Mutating an antibody Fv against a stress-response A/B barrel protein

The target is a stress-response A/B barrel domain-containing protein from Betaproteobacteria: MFVHLVLIRLKTGITRADPRVPAWEAKFAALKHECAGIVRFECGWNVTDRPIAYDFGIDMAFATHADLVAYGPHPAHQEVVALLREIAEWVICDYEAPDA

The starting Fv, numbered sequentially along each chain: VH: DVQLQESGPSLVKPSQTLSLTCSVTGDSITRRPWSWIRKFPGNRLEYMGYVAFDGDTGYNPSLKSRISITRDTSKNQYYLDLNSVTTEDTATYYCANGALSYWGQGTLVTVSA VL: DIVLTQSPATLSVTPGNSVSLSCRASQSNLGSVHWYQQKSHESPRLLIKFNNILESGIPSRFSGSGSGTDFTLSINSVETEDFGMYFCQQRIAFGATFGGGTKLEIK

The two are predicted to dock like this:
């Protein structure tokens, strides 16, 4: 399977009280019922008080490499990215893992 | 070719549970999410809910206390249970994939004493 | 709650003429609109996805536009097979919501 890890940090001055944050969360959650090939869909807000901690984590996985590649340009994903770009920065690690 | 087919009773009495089956061919039900939609007399469509690849569900809040969507991956089927029905639940029921690009033919369910 | 309001409720048109069907969302959720056709005794058929992406096998006389809260389905040169119901739809937290529909009928 192909893992897509994303670590998200809100931009300076933006908190979870900003209405764009819950709007982004709702659009991201909707990807679970828009996209094919998903075999893991986990995420959550940081619960620690460490200076190196990011604010939100995404742990997605896809059945095939083609599913992962198709996710990038998927129109629903592009809407999520457009909103995220206004409120946050993020880093990605995409890697192959043994199937479950 | 993905094909969906609804099956179940066409007549249900008030206060009973409406139970429908969607049989899917041409794709595994674990590959994508699957939905139930209904059309009332008067041409109003209502999205009822979905089941995801992992069995997780999302339900229309208007139905949340009465609706259950489940699946059997070995039969490649998923199911709708709607509890405590009234005559207002009379509708044509459709199964569809999550993207709503493949639809079953629909089955009319009448709720009547 | 997102409510989709479609107008007009009924639209009468002579084949060969062009029409536009309106879908208005009660608030913006930054979401796209999808358009469906339903003819008598048939299941809904996806026409346009994500505002303006034509579904495979749908004639090019269908097109979609709009953003925010105002969305439009356009049919250039209506054909007799186009008469029926048209629904807009938007994704929401529990899945989807549909507009009330526009009936396209022969004038």

The structures and binding effects described here may be plausible, but all are computed predictions rather than measurements.

Q: Could you check whether VL S32K gives the target a stronger predicted partner than the starting design?

A: No, a much weaker one. S32, in CDR-L1, hydrogen-bonds to E79 on a target helix, and with lysine the model finds no reliable binding arrangement. The charge suits glutamate, but the long side chain may not fit.

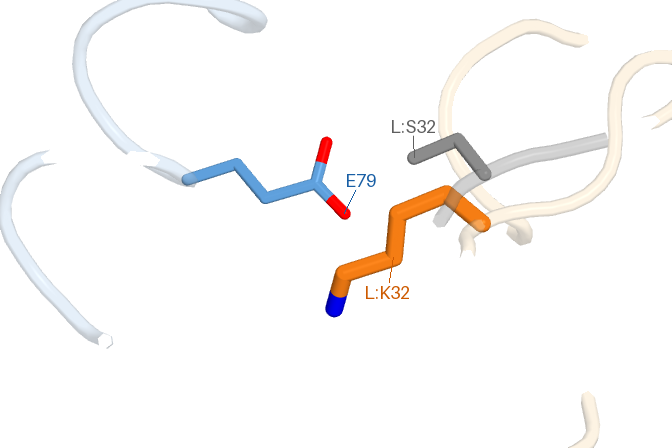
VL S32K beside target E79, with the old side chain gray, the new one orange and target residues blue. Only one of the repeated predictions is pictured each time, with dashes for its possible hydrogen bonds; the text goes by what most predictions agree on, which may be fewer bonds.

Q: Is the VH D54S candidate predicted to bind more strongly than the best design so far?

A: No, far more weakly. D54, in CDR-H2, forms a salt bridge with target K32, and the serine version cannot be placed with confidence. This design probably depends on negative charge near that lysine.

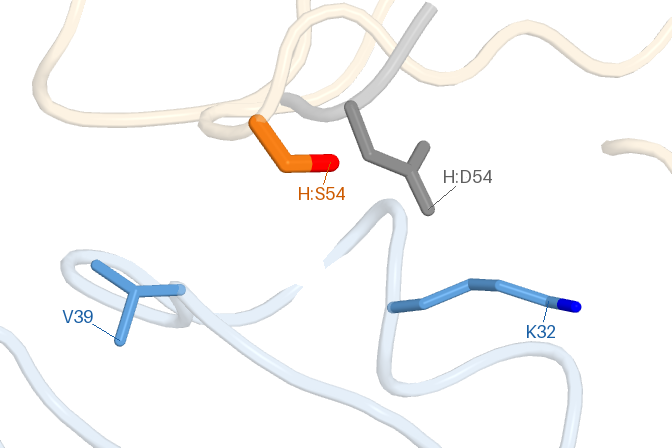
VH D54S with target K32 and V39.

Q: Does VH F53Y reduce the predicted affinity?

A: Yes, it seems to fall sharply. This CDR-H2 phenylalanine rests against target K32 and the loop-to-strand stretch of I38, V39, R40 and F41. Tyrosine leaves the complex uncertain, perhaps because the patch accommodates a polar group poorly.

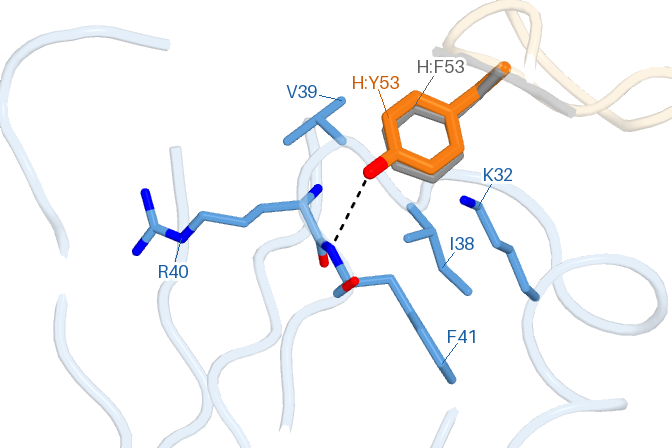
VH F53Y with target K32 and I38 through F41.

Q: Would VL S32T give the target a stronger partner in the model?

A: No, a far weaker one. Threonine keeps the kind of hydroxyl that serine offers target E79, yet no dependable complex emerges. The contacts do not explain so large an effect.

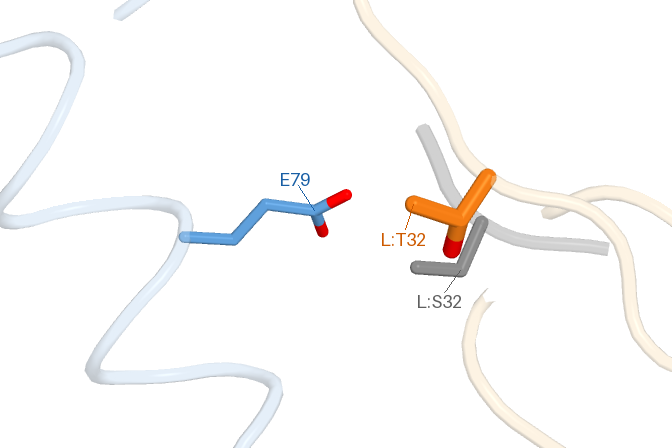
VL S32T with target E79.

Q: Is the VH R31K candidate a stronger predicted binder than the best design so far?

A: No, weaker. R31, in CDR-H1, makes a backbone-to-backbone hydrogen bond with target G37 and a salt bridge with target D67. Lysine keeps the charge but gives no convincing placement, suggesting that arginine's reach or broad charged tip matters.

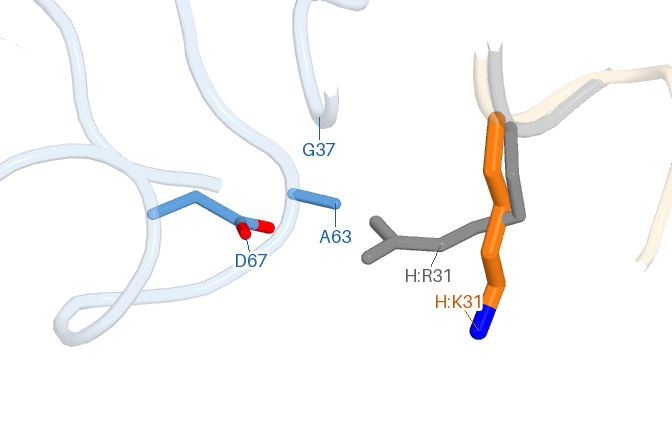
VH R31K with target G37, A63 and D67.

Q: Do VH R31S, VH G98S and VL L30K together reduce the expected affinity?

A: Yes, it appears to drop steeply, and the complex becomes uncertain. Serine cannot replace VH R31's salt bridge to target D67. G98, in CDR-H3, only grazes target H33, while L30, in CDR-L1, leans on target L83 and hydrogen-bonds to target K27 through the backbone. No single mutation can be blamed.

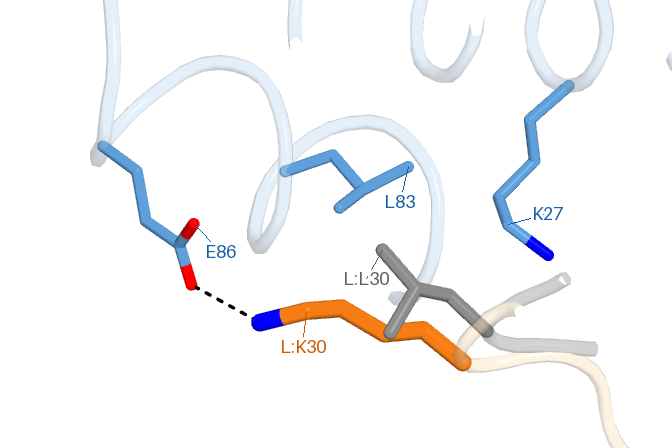
VL L30K with target K27, L83 and E86.

Q: Can you tell me whether VL L30G makes a stronger predicted partner for the target?

A: No, about an equivalent one. Glycine gives up the contact with target L83 but keeps the backbone hydrogen bond to target K27, so the leucine side chain seems dispensable. The starting design remains the best so far.

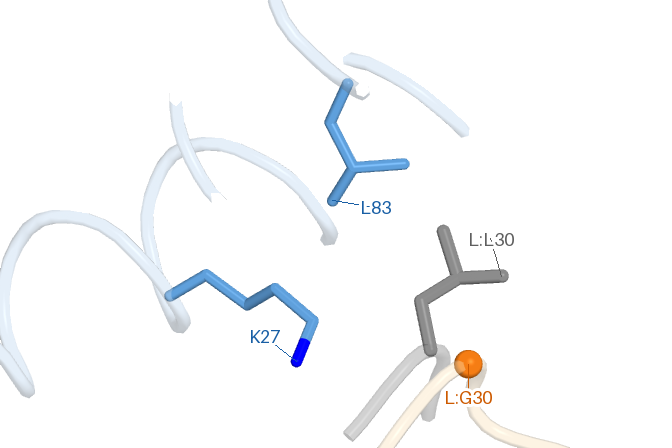
VL L30G with target K27 and L83.

Q: Is the VH A52N candidate expected to be a stronger binder?

A: No, much weaker. A52, in CDR-H2, sits against target K32, and asparagine yields no trustworthy arrangement. A larger, polar side chain may crowd this spot.

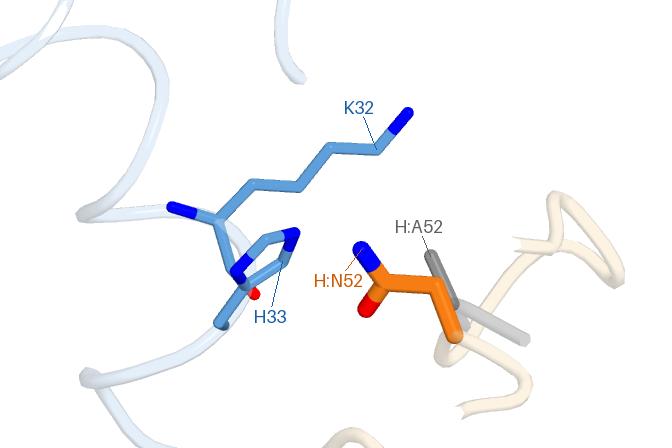
VH A52N with target K32 and H33.

Q: Does VL F94D lower the modelled affinity?

A: No, it seems to rise, and the mutation is carried forward. Neither residue at this CDR-L3 position touches the target consistently in this comparison. Meanwhile, VL L30 loses its contact with target L83, and VL R91 stops nestling against target E34. These changes do not explain the gain.

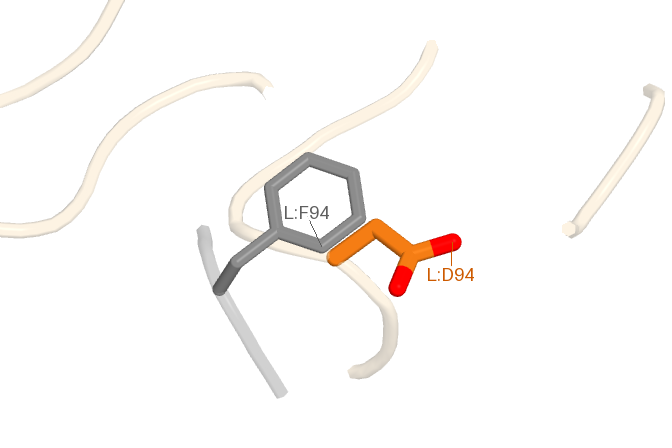
VL F94D, with no target residue close enough to be drawn.

Q: Could you check whether VH P33A gives the target a stronger predicted partner than the best design so far?

A: Yes, a stronger one, so it joins VL F94D. Alanine at this CDR-H1 position lies against target H33, as proline does, and VH A99 in CDR-H3 gains a backbone-to-backbone hydrogen bond with that histidine. Removing the rigid ring may let the loops settle more favorably.

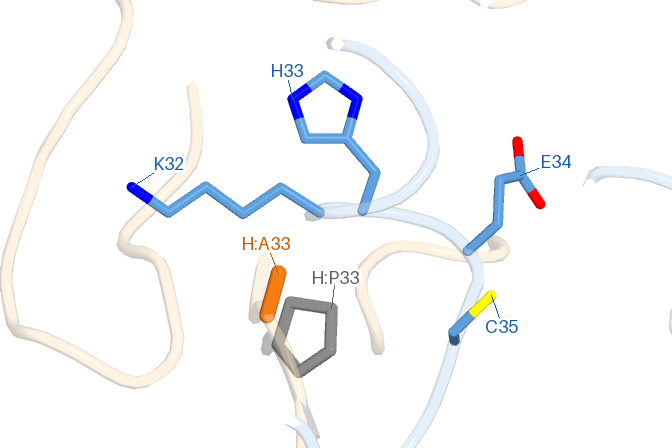
VH P33A with target K32, H33, E34 and C35.

Q: Is the VH F53Q candidate a stronger binder in the prediction?

A: No, far weaker. Glutamine hydrogen-bonds to the backbone of target K32 and C35, but of phenylalanine's broad packing it retains only target I38. VH A52 also loses touch with target K32. Polar bonds appear to be a poor substitute for the nonpolar ring.

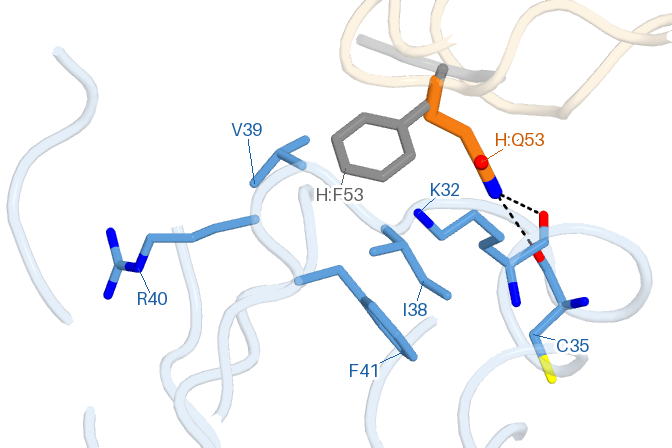
VH F53Q with target K32, C35 and I38 through F41.

Q: Does combining VH T30Q, VH F53R and VL L30Y reduce the predicted affinity?

A: Yes, it seems to fall a long way. In VH, Q30 loses threonine's faint touch on target I38, R53 covers only target I38 and V39, and D54 loses its salt bridge to target K32. VL Y30 extends leucine's contact with target A23 to R20, K27 and L83, and VH A99 and VL R91 also gain packing. Losing the phenylalanine is a plausible cause, though this candidate does not isolate it.

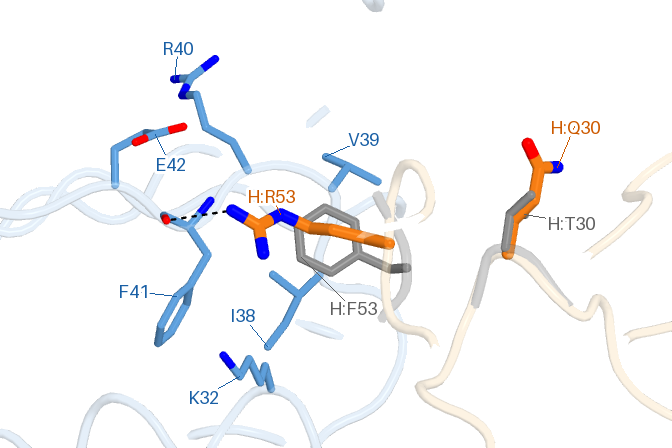
VH F53R and VH T30Q with target K32 and I38 through E42.

Q: Would VH T30I offer the target a stronger partner, as modelled?

A: No, a comparable one, and it is not kept. Threonine and isoleucine both just brush target I38, so this CDR-H1 position probably contributes little either way.

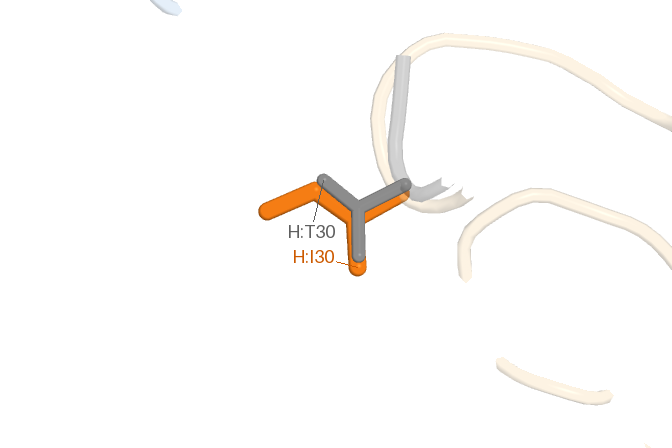
VH T30I, with no target residue near enough to be drawn.

Q: Is the VH G98Q candidate predicted to bind more strongly than the best design so far?

A: No, more weakly. Where glycine hardly reaches target H33, glutamine presses against it and forms a hydrogen bond. However, neighboring VH A99 loses its backbone bond to the same histidine, which may be the more valuable interaction.

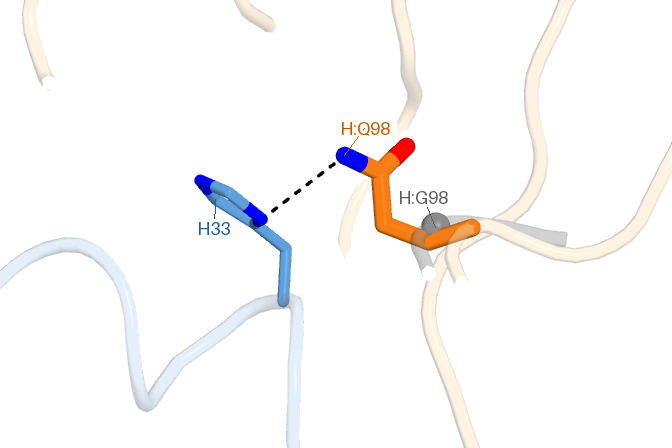
VH G98Q with target H33.

Q: Do VH D56E, VL S32T and VL G95T together reduce the computed affinity?

A: No, it seems to increase, and all three are carried forward. E56, in CDR-H2, preserves the salt bridge to target K32. VL T32 keeps the hydrogen bond to target E79 and adds close packing, while T95, in CDR-L3, loses glycine's marginal contact with target H33.

Elsewhere, VH A99 gains packing against target E34, and VL R91 against target A30 and H33. VH A52, F53 and D54 all let go of target K32. No one mutation can take the credit, and since VL S32T fares badly alone in the starting design, its effect apparently depends on context.

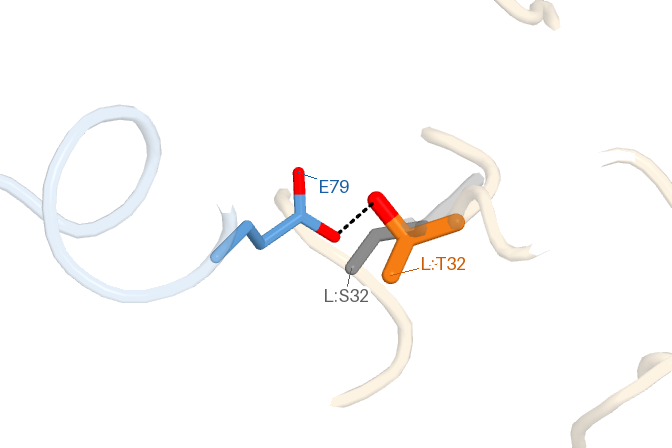
VL S32T with target E79.

Q: Could you see whether VL D94Y gives the target a stronger predicted partner?

A: No, a weaker one. In the best design so far, D94 now forms a salt bridge with target K32 and a hydrogen bond with target H33. Tyrosine trades these for contact with target A29, and VL A93 loses target A26. Although VH A52, F53 and D54 regain target K32, a small acid seems to suit this position better than an aromatic ring.

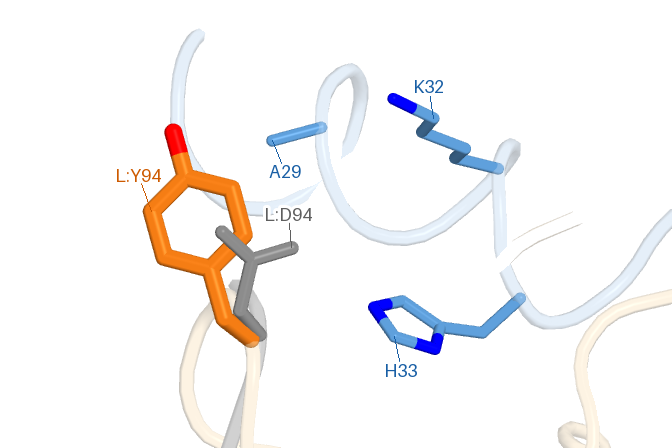
VL D94Y with target A29, K32 and H33.

Q: Is the VL L30M candidate expected to be a stronger binder than the best design so far?

A: No, roughly equivalent, so leucine stays. Methionine lies along target A26 and K27 instead of L83 and keeps the backbone hydrogen bond to K27. As with glycine, the side chain seems to matter little.

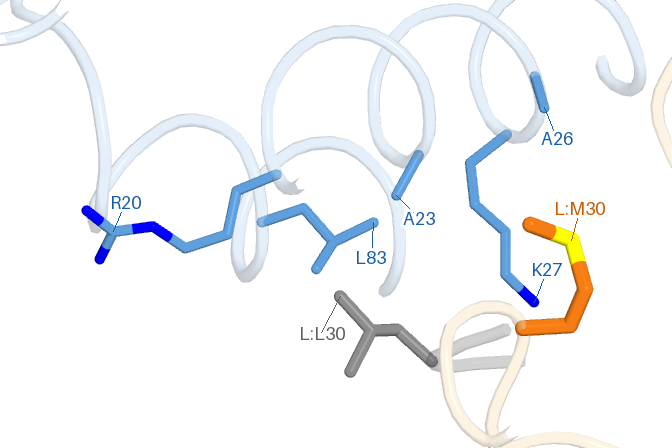
VL L30M with target R20, A23, A26, K27 and L83.

The best design overall carries VH P33A and D56E with VL S32T, F94D and G95T. It has a confidently modelled interface and is predicted to bind far better than the start: VH: DVQLQESGPSLVKPSQTLSLTCSVTGDSITRRAWSWIRKFPGNRLEYMGYVAFDGETGYNPSLKSRISITRDTSKNQYYLDLNSVTTEDTATYYCANGALSYWGQGTLVTVSA VL: DIVLTQSPATLSVTPGNSVSLSCRASQSNLGTVHWYQQKSHESPRLLIKFNNILESGIPSRFSGSGSGTDFTLSINSVETEDFGMYFCQQRIADTATFGGGTKLEIK

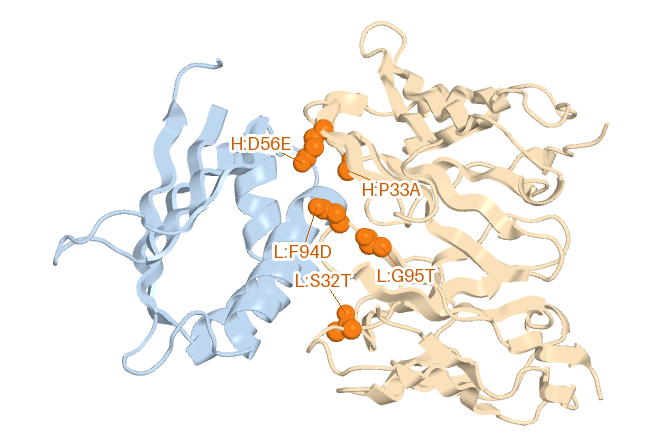
The whole final complex, with the target pale blue, the binder pale orange and side chains that differ from the start as orange spheres.

The predictions favor a binder that surrounds the target's helical K32, H33 and E34. Target K32 takes acidic partners, finally VH E56 and VL D94, and target E34 pairs with the arginine at VL 91. Target H33 is held by VH Y50, VL R91, VL D94 and the backbone of VH A99, with small residues favored nearby: alanine at VH 33 and glycine at VH 98.

On either side, the models favor phenylalanine at VH 53 over target I38 through F41, arginine at VH 31 for target D67, and a small hydroxyl side chain at VL 32 for target E79. VL F50 and I53 supply nonpolar cover around target P75, while VH 30 and VL 30 look more tolerant.

The predictions argue against polar or charged replacements for VH F53, extra bulk at VH 52 or 98, lysine at VH 31 or VL 32, aromatic rings at VL 94, and removing negative charge near target K32.